Designing a minibinder against an actinomycete histone deacetylase

Let's begin with a tyrosine. It sits in a loop of our target, a histone deacetylase from Actinomycetes, and offers a binder both a ring to pack against and a backbone to hydrogen-bond with. Nothing here is measured; every structure and outcome is predicted.

Here is the target: MTRVWYVSYGSNMHLDRFVRYLDLCRDPTPPAATRPLTIPGGVYLATESPIWGGGRAFYDPHLPRTTAARAYLITERQFGDVVAQEMYRAPGEDLDLRPALDTGRHALGPGRYETLLHLGDHDGHPALTFTAPWRAEDVEHTAPSAAYLTMLKEGLRAAHGWTVDRIAAYLAACTTFWTPEDIENL

And here is our starting binder, 93 residues long: QRPSPLSKRYKRDEVIWEIMKLFRDYGLKNAYMEVDYDDNGNLRVRIKRGKGFTKEVIELLKEIVENLGFEVVIDDSDFDDDDDDDDYVIFTF

Computed backbone of the complex, before any changes:
């Protein structure tokens, strides 16, 4: 069974949130491992989340920043079933990861989380994430909700053990709509 | 404790999760949904019909949404069985 690191930079950094996605996979087995990971690039907030309200996280590998993430060691089938849910499609069909693994980037469609990225290998397993097909500069940025930022704060604390002021500084670099002080006080 | 608008968003998250579960459990291949808000702040879930998305499935979804405390408006006005993939069922709540 081939395994990959699913690299989460958004609300799925919160393990309880991610478990809900695993529960709908063909195989709901918990991740074989979790670990903090940092990757080159930045997170920005755009579009409208029907769940959280306001902007949701997108990763742009070309931003001159560093992204804090949580990586989950899961099977290729589990990864494909998670991706289907993010596209609002029925989970349960195999996803061919070879184009992304071979070339680094593969668009499954034009939608918000339909572009796969290969982020290198860690401990003998490829690291993969999904994001938008557009660049941060090519889309309108939107304010994230307090609830969404709270979820990101909790995920970052759990994954990286950061202090609240470090988390607030990180998230304030991702959005112009919140100050570090307001994020810290969430 | 959940503020009223935040409580509504958590319940809507549960509806979305239940829809995804139903897609999986009933083998609704090629079904997918588009989610936004209408001008009144109601959640609008447009489900593209795939094979197996029947009137019985619509009634199950209605029951799920209502059991989570929402009043739901359903627009299923054009159930065409041909190969046109543009057919939608719209749940607003």
């Amino acid at each position: 069974m081939t395994r990959v690191w699913y690299v989460s930079y958004g609300s799925n950094m919160h393990l309880d949130r991610f478990v809900r996605y695993l529960d709908l996979c063909r195989d709901p087995t918990p991740p074989a491992a979790t670990r903090p990971l940092t990757i080159p690039g930045g997170v920005y907030l755009a579009t409208e989340s029907p769940i959280w309200g306001g902007g949701r996280a997108f990763y742009d590998p070309h931003l001159p920043r560093t992204t804090a993430a949580r990586a989950y060691l899961i099977t290729e089938r589990q990864f494909g079933d998670v991706v289907a849910q993010e596209m609002y499609r029925a989970p349960g069909e195999d996803l061919d990861l070879r184009p992304a693994l071979d070339t680094g980037r593969h668009a499954l469609g034009p939608g918000r989380y339909e572009t796969l990225l290969h982020l290198g290998d860690h401990d003998g397993h490829p690291a993969l994430t999904f994001t938008a097909p557009w660049r941060a500069e090519d889309v309108e940025h939107t304010a994230p909700s307090a609830a969404y930022l709270t979820m990101l704060k909790e995920g970052l604390r759990a994954a990286h053990g950061w202090t609240v002021d470090r988390i607030a500084a990180y998230l304030a670099a991702c959005t112009t709509f919140w100050t570090p002080e307001d994020i810290e006080n969430l | 404790q959940r503020p009223s608008p935040l409580s509504k968003r958590y319940k809507r998250d549960e509806v979305i999760w239940e829809i995804m579960k139903l897609f999986r459990d009933y083998g609704l291949k090629n079904a997918y949904m588009e989610v936004d808000y209408d001008d009144n702040g109601n959640l609008r879930v447009r489900i593209k019909r795939g094979k197996g998305f029947t009137k019985e499935v619509i009634e199950l979804l209605k029951e799920i949404v209502e059991n989570l405390g929402f009043e739901v408006v359903i627009d299923d006005s054009d159930f065409d069985d041909d190969d046109d993939d543009d057919d939608y069922v719209i749940f607003t709540f």

That tyrosine is target Tyr88. The binder's first strand runs past it toward target Pro50, while its first helix meets target Arg17, Arg20, Leu24, Ile51 and Trp52. Each variant is made from the running best and compared with it.

Variant 1. The short version for Y32V+M33I: worse predicted binding. In the binder's first strand, Tyr32 rests on target Arg89, and Met33 shares a backbone hydrogen bond with target Tyr88. Their replacements only graze that loop. Both branch close to the backbone, which may hinder a snug approach.

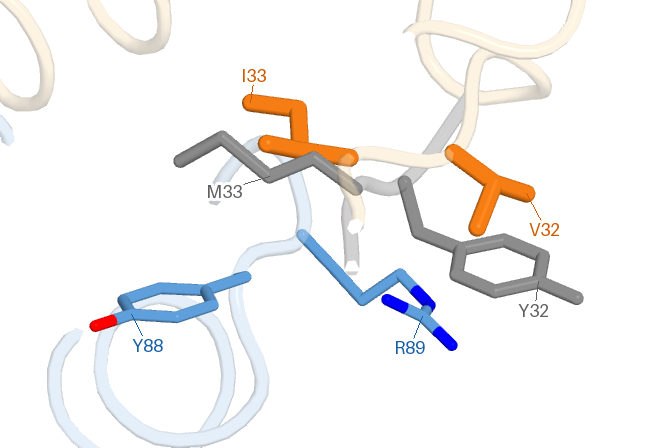
Y32V and M33I beside target Tyr88 and Arg89, with old side chains gray, new ones orange and target residues blue. These views use one predicted model apiece and draw its polar contacts as dashes; the text follows the consensus of the predictions, so the two can differ.

Variant 2. The D13E+R24K variant is predicted to bind more avidly than the running best. On the binder's helix, Glu13 keeps the salt bridge to target Arg17. Lys24 still lies against target Leu24 and Pro91, but lacks arginine's hydrogen bond to the target backbone. The contacts don't clearly explain the gain. We carry both replacements forward.

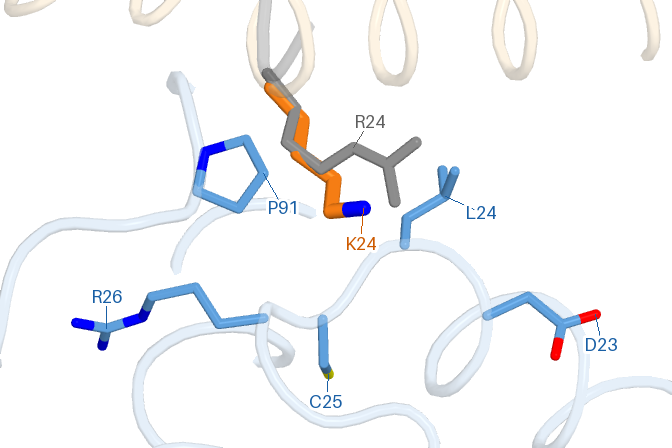
R24K with target Asp23, Leu24 and Pro91.

Variant 3. E13P+K29P is predicted to make the binder much worse. It removes helix residue Glu13, the partner of target Arg17, and loop residue Lys29, which touches target Glu93. No reliable complex emerges. Proline lacks both the charge and the backbone hydrogen a helix needs, so position 13 is a plausible suspect.

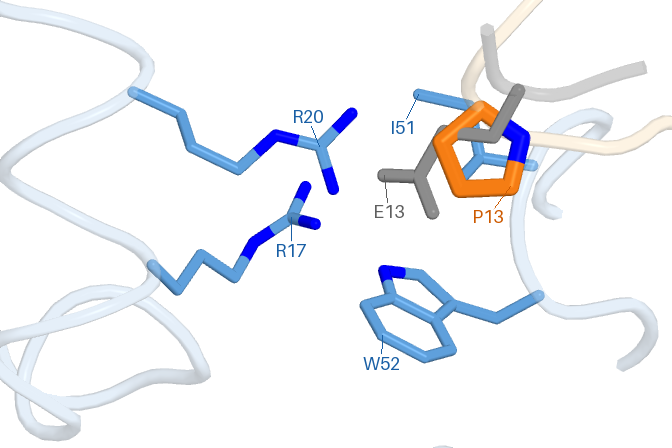
E13P with target Arg17, Arg20, Ile51 and Trp52.

Variant 4. Here we model M20Q+A31D, and it appears to impair binding severely. Binder Met20 normally nestles against target Gln85 and Tyr88, while binder Ala31 pairs backbones with target Ala90. The variant has no trustworthy placement, so we can only infer that polar side chains suit these close quarters poorly.

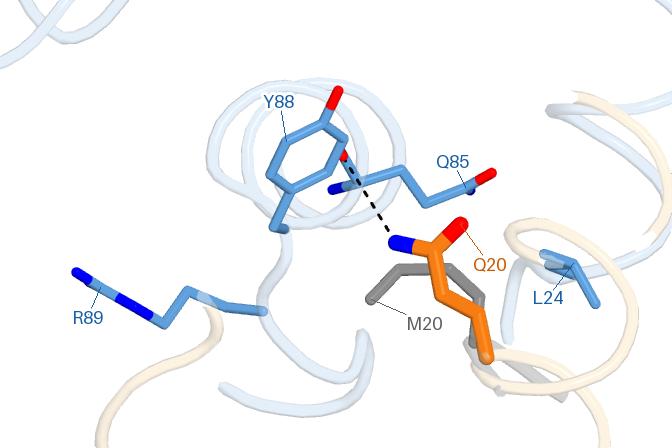
M20Q with target Leu24, Gln85, Tyr88 and Arg89.

Variant 5. For A31F+D36E, the prediction in short: much worse binding. The binder's new Phe31 touches target Arg89 and Ala90, but alanine's backbone hydrogen bond is gone, perhaps because the ring holds the loops apart. Binder position 36 loses only a glancing touch on target Pro50.

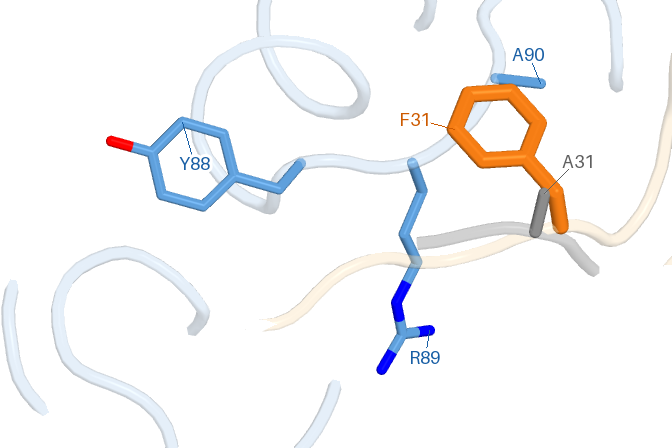
A31F with target Tyr88, Arg89 and Ala90.

Variant 6. Q1K+L43A is expected to bind far less avidly than the running best. The binder's first residue has no lasting target contact either way, and Leu43, in its second strand, merely brushes target Pro50. Alanine loses even that, and binder Arg9 stops packing on target Trp52. Shrinking the leucine may loosen the binder's own fold.

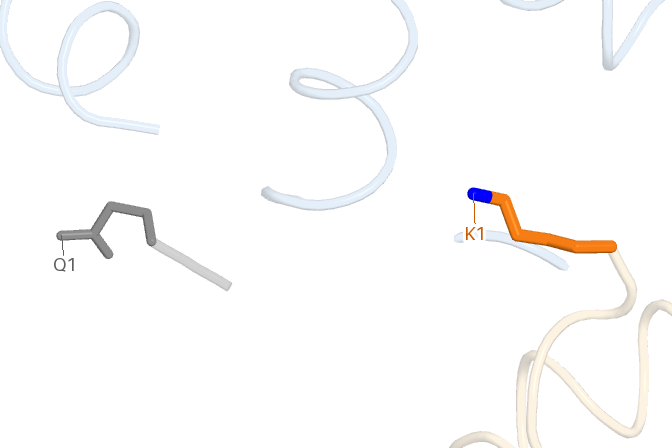
Q1K, with the old binder laid onto the new pose and no target residue near enough to draw.

Variant 7. K21V+D36P is expected to make the binder much worse. On its helix, Val21 touches target Leu24 just as lysine does. In its strand, Pro36 makes no steady contact, and neighboring Tyr37 loses its whole hold on target Pro50. Proline may be distorting that strand.

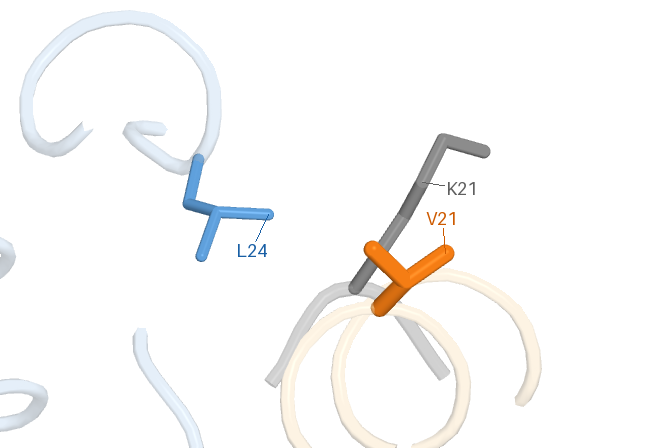
K21V beside target Leu24.

Variant 8. Next we model E13L+K29L, which appears to impair binding. Binder Leu13 still meets target Ile51 but cannot form the salt bridge with Arg17. Binder position 29 shifts from target Glu93 to Gly92. The missing negative charge is a reasonable explanation, though the replacements aren't separated.

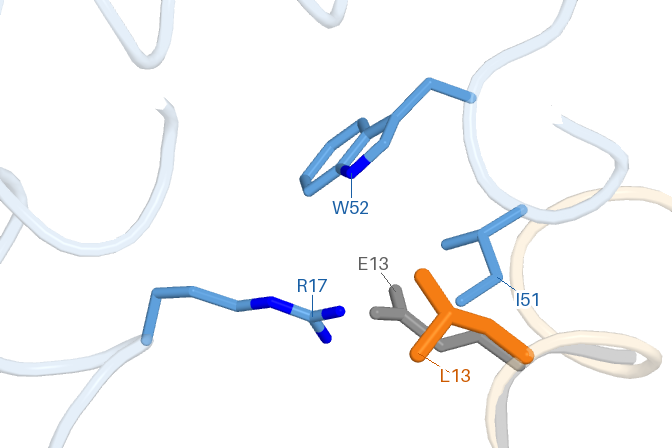
E13L with target Arg17, Ile51 and Trp52.

Variant 9. The short version for E13Y+Y37F: worse predicted binding. Binder position 13 again keeps target Ile51 and gives up Arg17. Binder Phe37 packs against target Glu48 and Pro50 but, lacking a hydroxyl, loses the hydrogen bond to Pro50's backbone. Either polar loss could contribute.

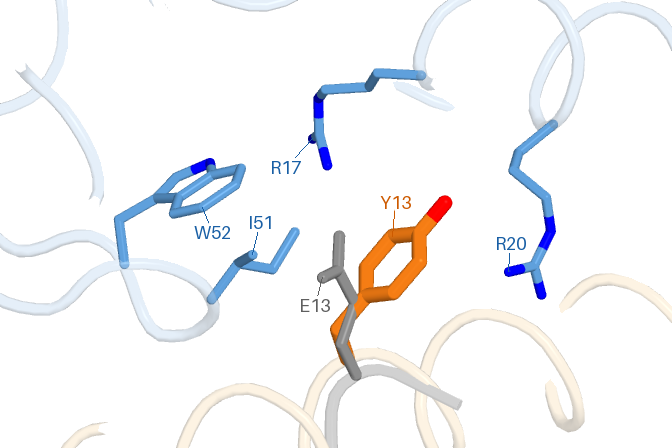
E13Y with target Arg17, Arg20, Ile51 and Trp52.

Variant 10. R9F+K21V is predicted to bind about as well as the running best. On the binder's helix, Phe9 keeps target Ile51 and Trp52 and adds Ala147, but forfeits arginine's hydrogen bond to Trp52's backbone. Binder Val21 stays on target Leu24. Extra packing may offset the lost bond; neither replacement is kept.

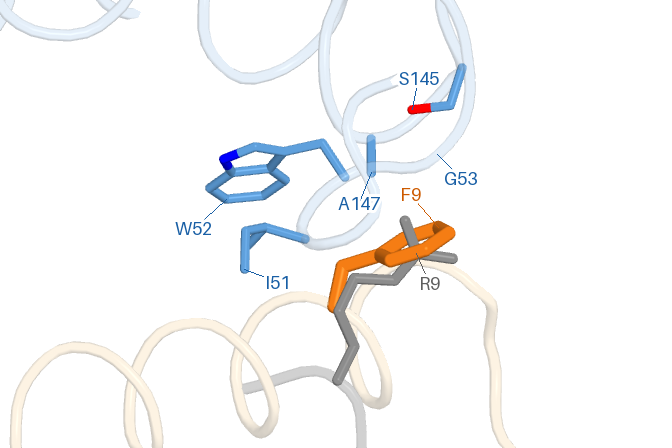
R9F with target Ile51, Trp52 and Ala147.

Variant 11. W17E+K24F is predicted to make the binder far worse. In the running best, binder Trp17 covers target Arg20, Tyr21 and Leu24, and binder Lys24 meets target Leu24 and Pro91. The variant cannot be placed with confidence. Trading a broad ring for a charge near leucine may be costly, as may the bulk at binder position 24.

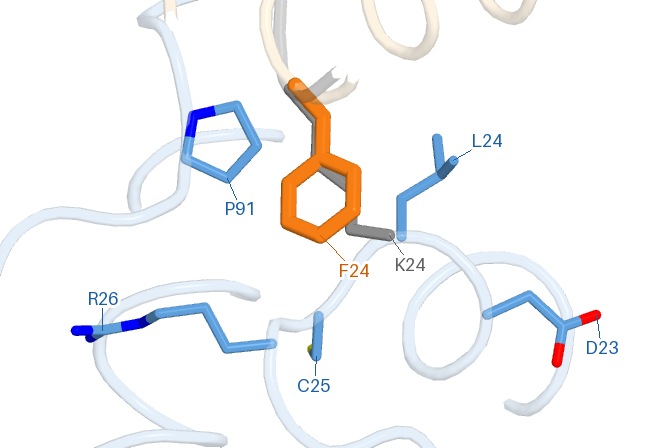
K24F with target Asp23, Leu24 and Pro91.

Variant 12. Now we model R9P+M20L, and it appears to enhance binding. Binder Pro9 retains only the packing on target Trp52, which binder Tyr10 and Glu13 now touch too. Binder Leu20 takes over methionine's contacts with target Gln85 and Tyr88, and binder Ile16 joins it on Tyr88. Better enclosure of these aromatic rings may explain the gain. Both replacements go forward.

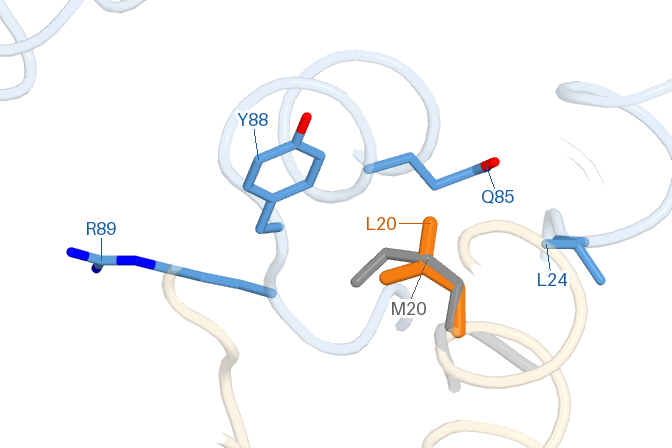
M20L with target Leu24, Gln85, Tyr88 and Arg89.

Variant 13. For L20A+Y37V, the prediction in short: little or no change. Binder Ala20 no longer reaches target Gln85 or Tyr88, and binder Val37 touches target Pro50 without tyrosine's hydrogen bond. New hydrogen bonds from binder Trp17 and Lys24 to the target backbone may compensate. The running best stands.

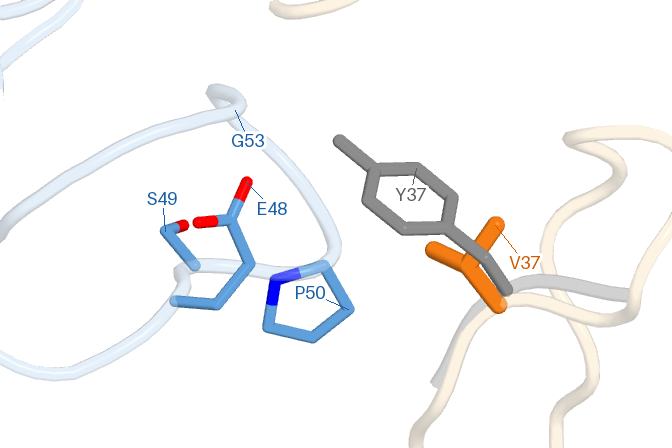
Y37V with target Glu48, Ser49 and Pro50.

Variant 14. E13D+W17Y is expected to bind about as avidly as the running best. Binder Asp13, though shorter, preserves the salt bridge to target Arg17. Binder Tyr17 stays on target Arg20 and exchanges target Tyr21 for Leu24. An acid and a ring remain, which may be why little changes. Neither replacement is adopted here.

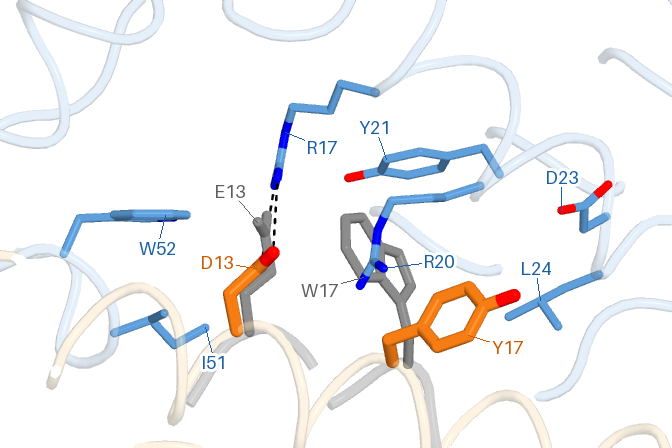
E13D and W17Y with target Arg17, Arg20, Leu24 and Trp52.

Variant 15. W17Y+Y37P is predicted to make the binder better. Its Tyr17 again settles on target Arg20 and Leu24, and its Pro37 packs on target Pro50 without the old hydrogen bond. Binder Glu13 gains a hydrogen bond to target Trp52, suggesting a better seating against that loop. Neither replacement is tested alone, and we keep both.

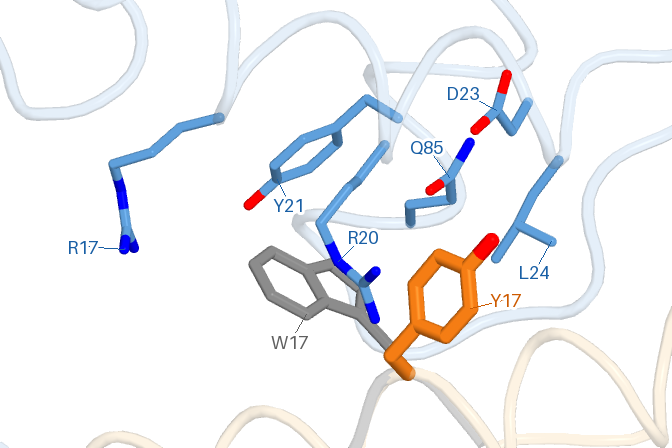
W17Y with target Arg20, Tyr21 and Leu24.

Variant 16. What we model here is E14V+K29M, and it appears to leave binding unaffected. Binder position 14 loses its salt bridge to target Arg20, but binder Glu13 picks up that partner. Binder Met29 packs along target Ala90, Gly92 and Glu93, a loop that lysine only skims, while binder Ala31 loses its backbone hydrogen bond. These trades may cancel, and neither replacement is kept.

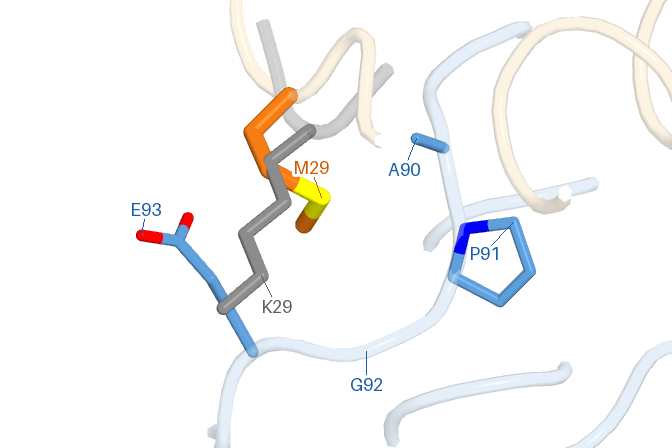
K29M with target Ala90, Pro91, Gly92 and Glu93.

Our overall best is therefore variant 15, carrying R9P+D13E+W17Y+M20L+R24K+Y37P. It is predicted to bind far better than the start, with a confidently modeled interface.

Here is its sequence: QRPSPLSKPYKREEVIYEILKLFKDYGLKNAYMEVDPDDNGNLRVRIKRGKGFTKEVIELLKEIVENLGFEVVIDDSDFDDDDDDDDYVIFTF

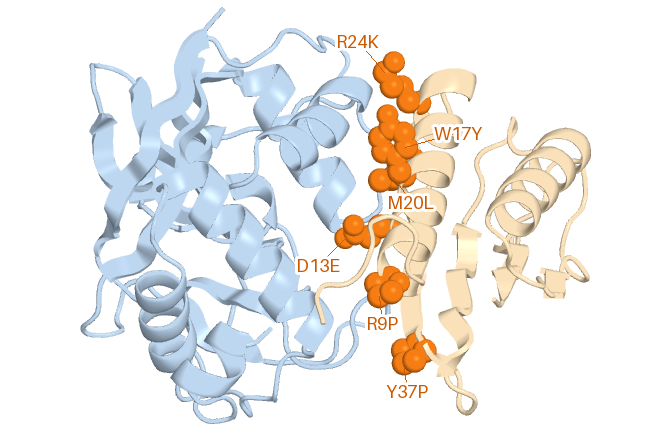
The whole final complex, with the target pale blue, the binder pale orange and side chains that differ from the start as orange spheres.

So what does this target want? Along the binder's helix, the predictions favor an acid at position 13 facing target Arg17, and an aromatic ring at 17 over target Arg20 and Leu24. The best model also sets binder Pro9 and Tyr10 against target Trp52, and binder Lys24 against target Leu24 and Pro91. Binder position 20, near target Tyr88, appears to suit a nonpolar side chain: leucine in the best design, though alanine is tolerated in one pairing.

Beyond the helix, the predictions favor a small Ala31 and the original Tyr32 and Met33, letting the binder's backbone pair with target Tyr88 and Ala90. Binder position 37 should pack on target Pro50, though its hydrogen bond seems dispensable.

Because replacements come in pairs, the warnings are inferences. The predictions argue against removing the binder's acid at 13, putting a charge at 17 or a polar group at 20, adding bulk or charge at 31, and shrinking Leu43. Proline depends on its place: it appears in improved designs at binder positions 9 and 37, and in much poorer ones at 13 and 36.